The target is the heme response regulator HssR from Bacillota.

Target sequence: MVKPFKLGELGARVEAHLRRENRGDSGSTAKFFDSLAINYDKRQVSYQDKEIPLTKKEFDIVELLTRNPGQVFDKERIYEVIWGYDGEGNSSIIVEHIRRIRKKFMEYTEKNYIETVWGIGYKWEN

Starting nanobody sequence: QVQLQESGGGLVQAGGSLRLSCAASGSGGIINLMGWYRQAPGKQREFVAISYGSHLNYAGSVKGRFTISRDNAKNTVYLQMNSLEPEDTAVYYCNVDVDGTKYWGQGTQVTVSA

In silico complex, binder last:
Amino acid sequence: MVKPFKLGELGARVEAHLRRENRGDSGSTAKFFDSLAINYDKRQVSYQDKEIPLTKKEFDIVELLTRNPGQVFDKERIYEVIWGYDGEGNSSIIVEHIRRIRKKFMEYTEKNYIETVWGIGYKWEN
Amino acid sequence: QVQLQESGGGLVQAGGSLRLSCAASGSGGIINLMGWYRQAPGKQREFVAISYGSHLNYAGSVKGRFTISRDNAKNTVYLQMNSLEPEDTAVYYCNVDVDGTKYWGQGTQVTVSA
Repeated sequence: MVKPFKLGELGARVEAHLRRENRGDSGSTAKFFDSLAINYDKRQVSYQDKEIPLTKKEFDIVELLTRNPGQVFDKERIYEVIWGYDGEGNSSIIVEHIRRIRKKFMEYTEKNYIETVWGIGYKWEN
Repeated sequence: QVQLQESGGGLVQAGGSLRLSCAASGSGGIINLMGWYRQAPGKQREFVAISYGSHLNYAGSVKGRFTISRDNAKNTVYLQMNSLEPEDTAVYYCNVDVDGTKYWGQGTQVTVSA
């Protein structure tokens, strides 16, 4: 399966998509969810061509979730992937980071992209 | 089902090196999230290192001494362990996430003698 049109916001809406844009390529493309665009190369999220300003850690979480839509990640897993363990924090900070991301998205859209799976974790809503 | 095959554990003296490998099969594609954990007797399992896409993270106690790497073509993750200390003695477990399921290897013993 070839991925949807890449990168509407990277210049023109070119009908010829990236040749390496496909399912499962984790490192080099954008993803689109309705009007939301995730540009992994630029580390930018935009809605209807307007950038949603995310911090480095907020983008890292969005990247993890959007590269694996529908997959539930518990707080410990998100923390390990994004922060690692250097002895300072714990996974409880994930709740606050998700809240901040949701708040920023709500400035642009009413759609909830991040679902809480109660007692388990978070997933990107397909 | 995903199956994990770990190798590379053993006995080594302090200051030595070991390279652990974990090959995953049965996933139907590239596994994006692969990592290493360890458990010493009587202790909780603890995070060692994780690889996700271009992100690599380490526990503070191993940073600078251990290096995680991967071969996507073989769905294999490696842990190069240098400057081993007796405190590194543990069973080391490979872990992967595939389609929302965590899979664990059976573990490989690493023993570091003084």

Every structure and every effect on binding described here is a computed prediction, not a measurement.

What happens with the swap N95T in the nanobody's CDR3?

It scores below the starting design, which remains the incumbent, or best design so far. Asn95 hydrogen bonds to the target's Arg77. Threonine holds its polar group closer to the backbone and may not reach, though the variant cannot be placed on the target reliably enough to tell.

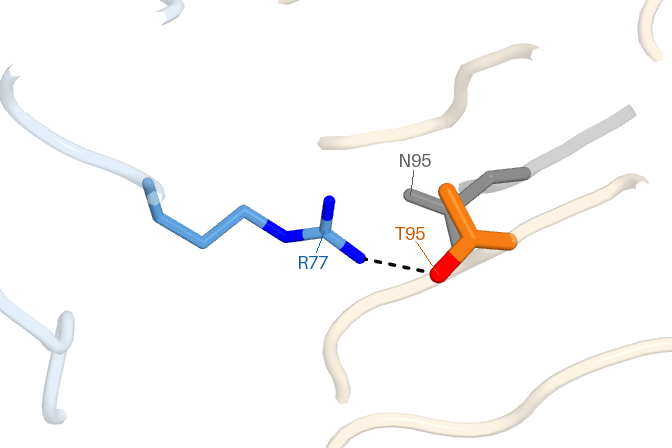
N95T beside target Arg77, with the old side chain in gray, the new one in orange and the target in blue. Here and below, any dashes link polar atoms that lie close in one sampled model; the discussion ignores those that don't recur across predictions.

How does H55R in CDR2 fare?

This variant scores above the incumbent and replaces it. His55 hydrogen bonds to target Glu63, whereas Arg55 forms a salt bridge with Asp60 and rests against Val81. A long, positive side chain seems to suit this mix of acidic and nonpolar surface. The binder's Ile50 and Asn57 also gain contacts with target Glu80.

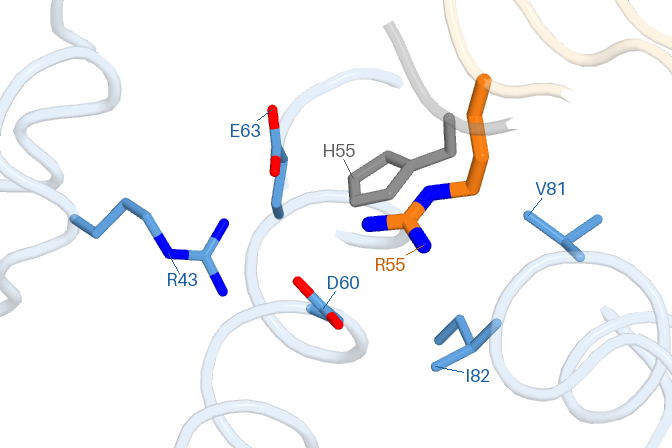
H55R with target Arg43, Asp60, Glu63, Val81 and Ile82.

What about Y52N and A59E together in CDR2?

The pair scores far below the incumbent. Tyr52 lies against target Leu64 and Val81 and hydrogen bonds to Asn68, while Ala59 only grazes target Gly84 and Tyr85. Losing the ring's nonpolar cover is a plausible cause, but the variant's position is uncertain and neither swap is tested alone.

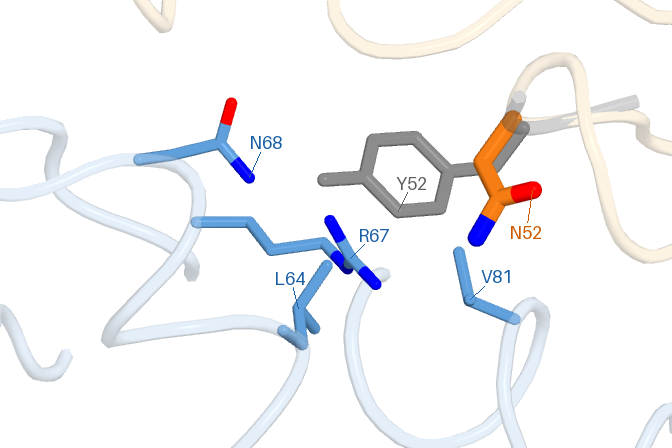
Y52N overlaid on the earlier pose, with target Leu64, Arg67, Asn68 and Val81.

How do L33I, Y52N, N57S and D97R perform, spread across all three CDRs?

Together they score far below the incumbent. Before the swaps, Leu33 sits against target Phe73 and Arg77, Tyr52 covers target Leu64 and Val81, Asn57 bonds to the target backbone at Glu80 and Val81, and Asp97 pairs with target Arg77. An arginine at 97 could repel that partner, but with no dependable model of the complex, any of the swaps could be responsible.

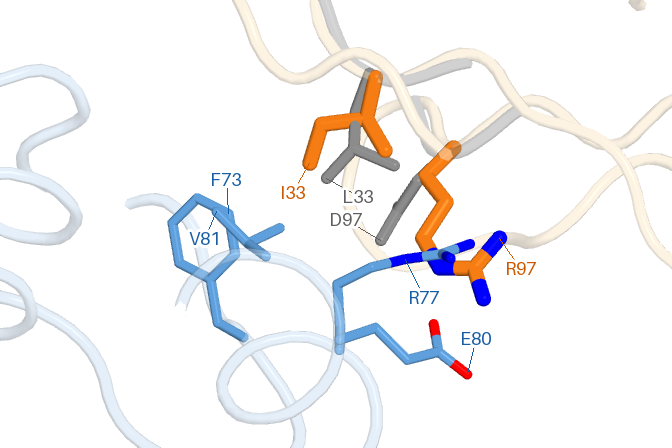
D97R and L33I overlaid on the earlier pose, with target Phe73, Arg77, Glu80 and Val81.

What does the charge reversal K102E do in CDR3?

It scores far below the incumbent. Lys102 forms a salt bridge with target Asp74 but also lies near the positive Arg77, so glutamate would exchange both an attraction and a repulsion. The loop as it stands may position lysine better, though the variant's placement is too uncertain for contacts to explain the drop.

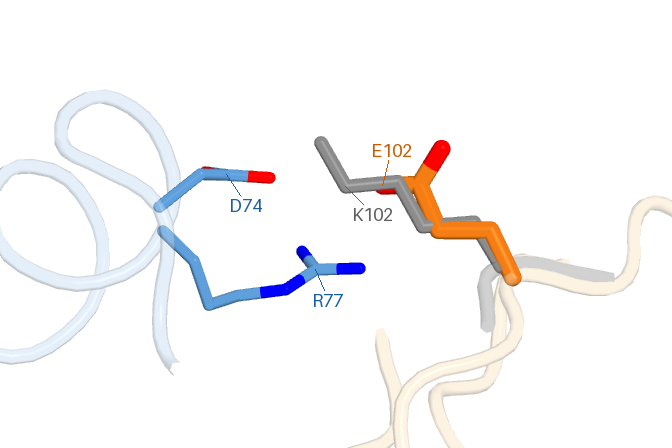
K102E overlaid on the earlier pose, with target Asp74 and Arg77.

Where does L33D in CDR1 leave the design?

The variant scores far below the incumbent and has no reliable position on the target. Leu33 nestles against target Phe73 and Arg77. Although aspartate might attract the arginine, it offers little to the aromatic ring and is costly to bury, so this site probably needs a nonpolar side chain.

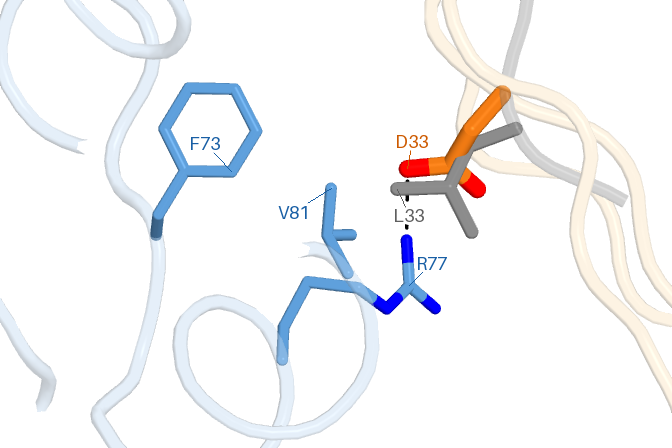
L33D with target Phe73, Arg77 and Val81.

What comes of Y52G, N57L and Y58W in CDR2, with D99S in CDR3?

This set scores far below the incumbent. Tyr58 only brushes target Gly84 and Asp86, as Asp99 does target Gln71. The likelier losses are the ring at 52 and the amide at 57, since leucine's side chain cannot hydrogen bond to the target backbone. That remains an inference, because the swaps come together and the new complex is poorly defined.

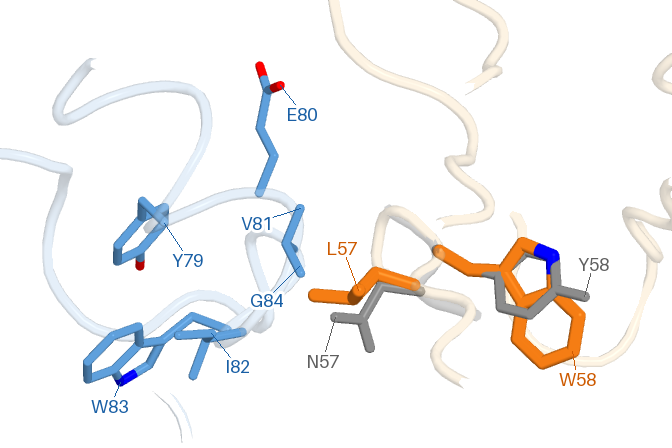
N57L and Y58W overlaid on the earlier pose, with target residues Tyr79 through Gly84.

How does the design respond to I50K in CDR2?

It scores far below the incumbent. Ile50 fits against target Arg77, Glu80 and Val81. Lysine could in principle pair with the glutamate, but no trustworthy arrangement emerges. Replacing compact nonpolar packing with a positive charge near the arginine is probably unfavorable.

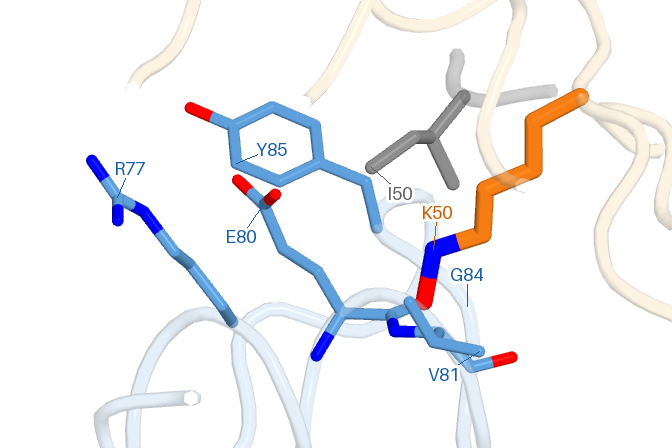
I50K with target Arg77, Glu80, Val81, Gly84 and Tyr85.

And N95Y in CDR3?

Tyrosine scores far below the incumbent, leaving the binder's placement unresolved. Its ring may be too bulky where Asn95 hydrogen bonds to target Arg77. Taken with the threonine variant, this suggests that the site needs a polar group at just asparagine's reach.

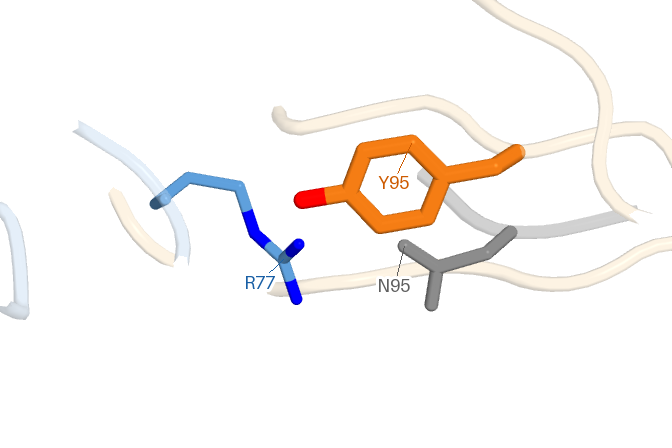
N95Y with target Arg77.

What if L33A, Y52I, N57Q and K102H are made at once, across the three CDRs?

The combination scores far below the incumbent. Alanine shortens the side chain facing target Phe73, isoleucine removes the ring over Leu64, glutamine lengthens the side chain that bonds to the backbone of Glu80 and Val81, and histidine largely removes the charge facing Asp74. Each could hurt, and the predicted complex is too uncertain to say which does.

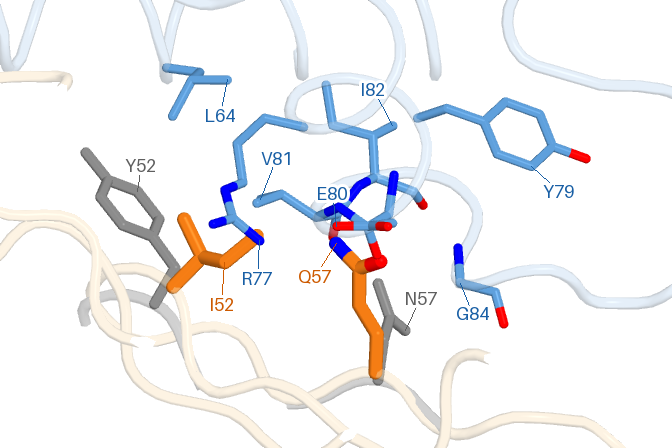
N57Q and Y52I overlaid on the earlier pose, with target residues including Leu64, Glu80, Val81 and Gly84.

What is the effect of G53L in CDR2?

It scores above the incumbent and is carried forward with H55R. Gly53 has no lasting contact with the target, while Leu53 just reaches target Arg67. A backbone hydrogen bond also forms between binder Gly60 and target Tyr85. With so little direct contact, the gain may come partly from how the loop settles.

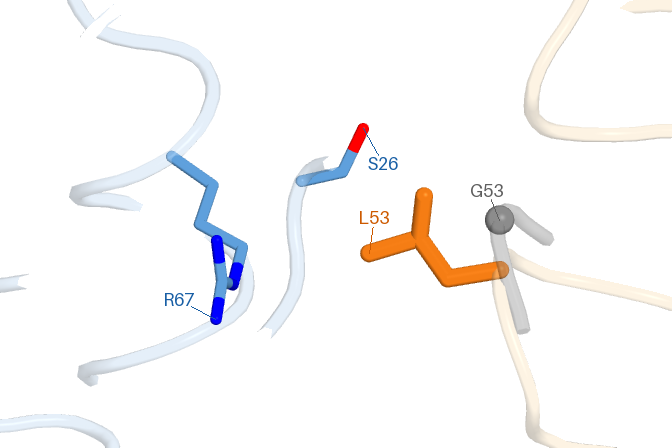
G53L with target Ser26 and Arg67.

How does T101Q in CDR3 compare?

It scores about level with the incumbent and is not kept. Neither threonine nor glutamine makes a steady contact with the target here, which fits the lack of change.

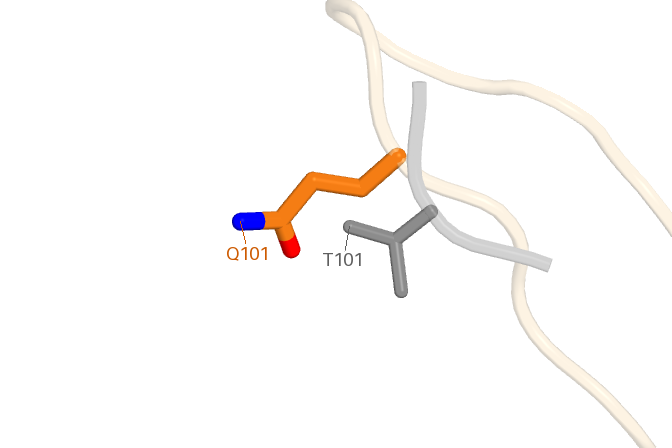
T101Q, with no target residue near enough to be drawn.

What about G100K, next door in CDR3?

This variant scores below the incumbent. Gly100 lightly touches target Gln71, and Lys100 instead leans on target Gly70. The contacts do not explain the decline, but they show that added packing need not improve a design.

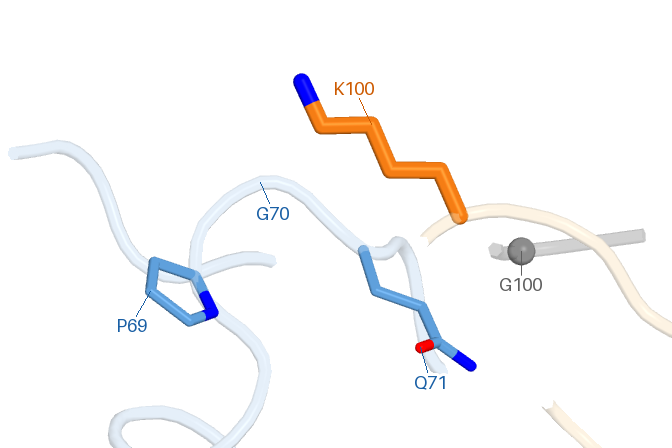
G100K with target Pro69, Gly70 and Gln71.

What happens when Y52F in CDR2 joins D97P, V98W and T101Q in CDR3?

The variant scores far above the incumbent, and all four swaps are kept. Phe52 gives up tyrosine's hydrogen bond to target Asn68 but still covers Leu64 and Val81, and also meets Glu63 and Arg67. The binder's Asn32 now bonds to target Asn68 and the backbone of Arg67.

In CDR3, Pro97 trades the salt bridge with target Arg77 for packing against Gln71. Positions 98 and 101, previously without steady contacts, bond to that glutamine through their backbones, and Trp98 also touches target Gly24. Some contacts go, including those of binder Leu33 with target Arg77 and binder Gly60 with target Tyr85. A reshaped CDR3 may underlie the gain, but no single swap can take the credit.

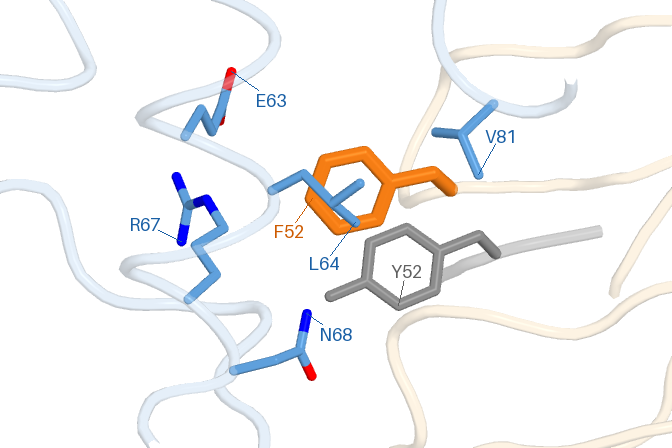
Y52F with target Glu63, Leu64, Arg67, Asn68 and Val81.

How does L33N in CDR1 do on this design?

It scores far below the incumbent. Asn33 gains a hydrogen bond to target Arg77 but loses leucine's contact with Phe73. As with aspartate, a polar group appears to be a poor substitute for nonpolar packing on that ring.

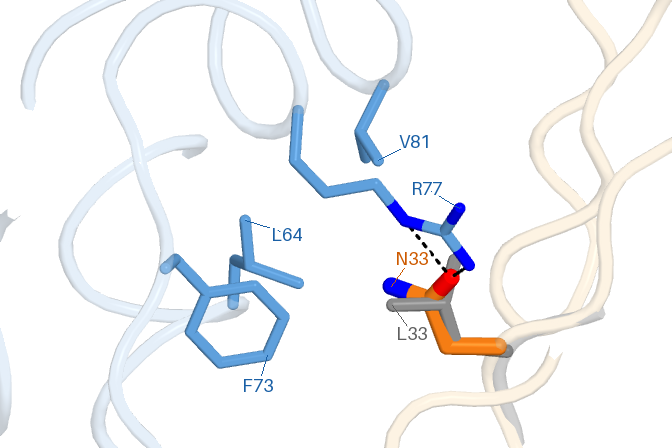
L33N with target Leu64, Phe73, Arg77 and Val81.

What do G100Q and K102E do together in CDR3?

They score above the incumbent, and both are carried forward. Gln100 keeps glycine's backbone hydrogen bond to target Gln71 and adds packing on Gly70. Glu102 forms a salt bridge with target Arg77 in place of lysine's with Asp74, and binder Pro97 gains contact with target Phe73.

K102E alone scored far below an earlier incumbent, in which Asp97 already paired with target Arg77. With proline at 97, that arginine may be free for a new acidic partner, although the contribution of G100Q cannot be separated out.

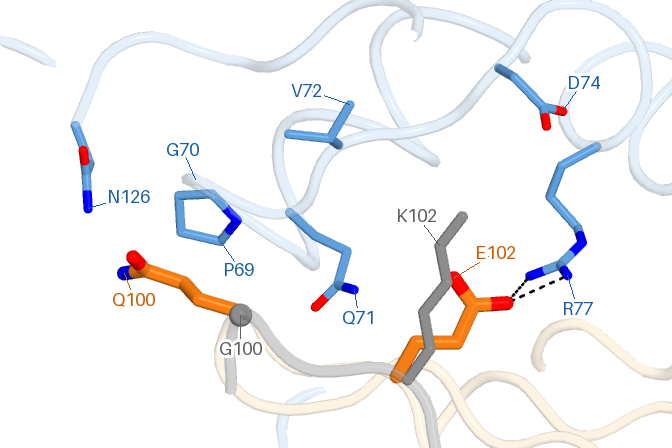
G100Q and K102E with target residues including Gly70, Gln71, Asp74 and Arg77.

What follows from L53D in CDR2?

The swap scores below the incumbent. By now Leu53 rests on target Ser26 and Arg67. Asp53 hydrogen bonds to the serine and forms a salt bridge with the arginine, but it also lies near the target's negative Glu63. That repulsion and the lost packing may outweigh the new bonds.

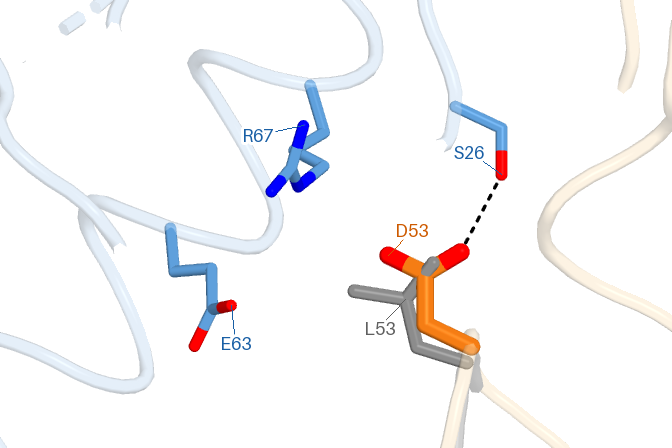
L53D with target Ser26, Glu63 and Arg67.

How do P97D and Q101S in CDR3 turn out?

They score far below the incumbent. Asp97 regains its salt bridge with target Arg77 and bonds to Gln71, but lacks proline's contact with Phe73. Ser101 loses the backbone bond to target Gln71, as does binder Trp98, and binder Leu33 shifts from target Phe73 to Leu64. The pair seems to disturb the fit of the whole loop, though which swap matters more is unknown.

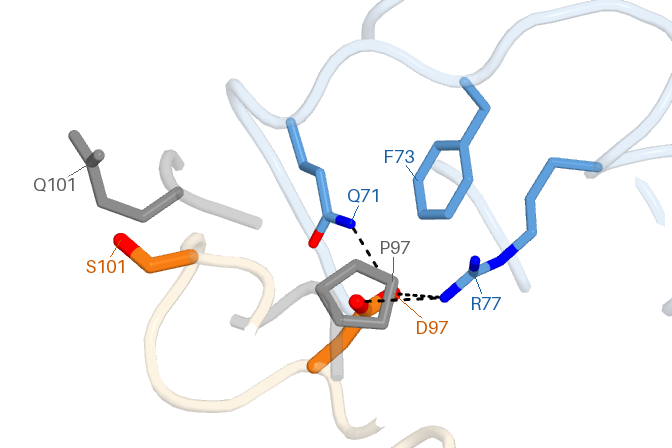
P97D and Q101S with target Gln71, Phe73 and Arg77.

What results from F52T and N57R in CDR2?

This variant scores far below the incumbent. Thr52 only skims target Val81, where phenylalanine also covers Glu63, Leu64 and Arg67. Arg57 bonds to the target backbone at Ile82 instead of Glu80 and Val81, and binder Asn32 loses its hydrogen bonds. New bonds from binder Ser54 and Arg55 to target Glu63 apparently do not compensate. The missing ring is a likely cause, but the swaps are not tested apart.

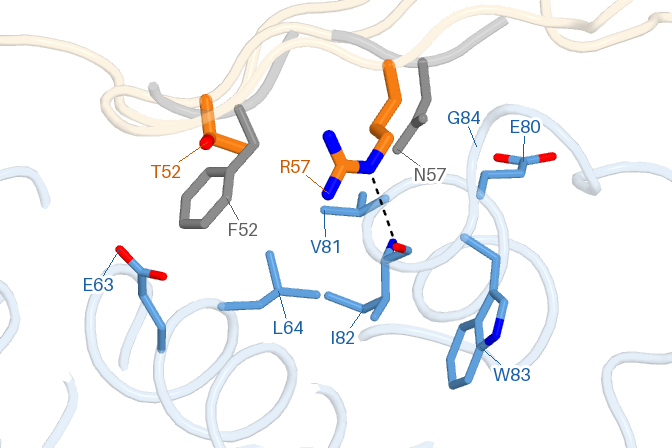
N57R and F52T with target residues including Glu63, Leu64, Glu80, Val81 and Ile82.

Which design is best overall?

It is the one carrying Y52F, G53L, H55R, D97P, V98W, G100Q, T101Q and K102E. It scores far above the starting nanobody, and its interface is predicted with confidence.

Final sequence: QVQLQESGGGLVQAGGSLRLSCAASGSGGIINLMGWYRQAPGKQREFVAISFLSRLNYAGSVKGRFTISRDNAKNTVYLQMNSLEPEDTAVYYCNVPWDQQEYWGQGTQVTVSA

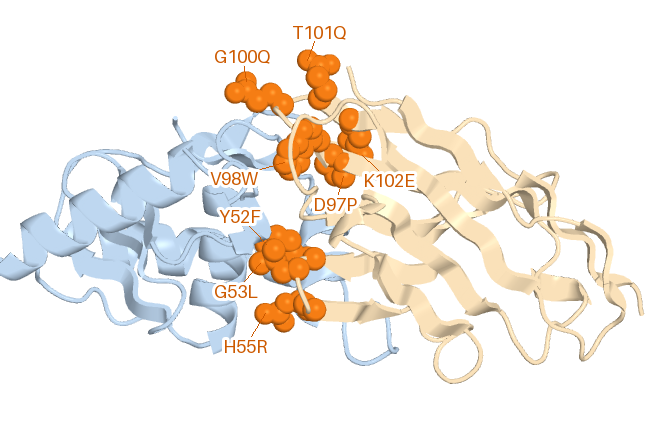
The whole final complex, with the target in pale blue, the binder in pale orange and the side chains that differ from the start as orange spheres.

What does this target want from a binder?

The predictions favor nonpolar cover for the target's Leu64, Phe73 and Val81, supplied by the binder's Leu33, Ile50, Pro97 and an aromatic ring at 52. Leu53 extends that cover to target Ser26 and Arg67.

Around this core they favor precisely placed polar groups. On the binder, Asn95 and the framework's Tyr37 hydrogen bond to target Arg77, Asn57 to the target backbone at Glu80 and Val81, and Asn32 to target Arg67 and Asn68. The CDR3 backbone at 98, 100 and 101 engages target Gln71. The preferred charges are arginine at 55, facing target Asp60, and glutamate at 102, facing target Arg77, the latter only in the remodelled CDR3 with Pro97 and Gln100.

The predictions disfavor polar residues at 33, lysine at 50 or 100, aspartate at 53, and threonine or tyrosine at 95. Every variant lacking the ring at 52 or the asparagine at 57 also scores far below its incumbent, though always alongside other swaps. On this surface, a new hydrogen bond or salt bridge is generally not predicted to repay the loss of nonpolar packing.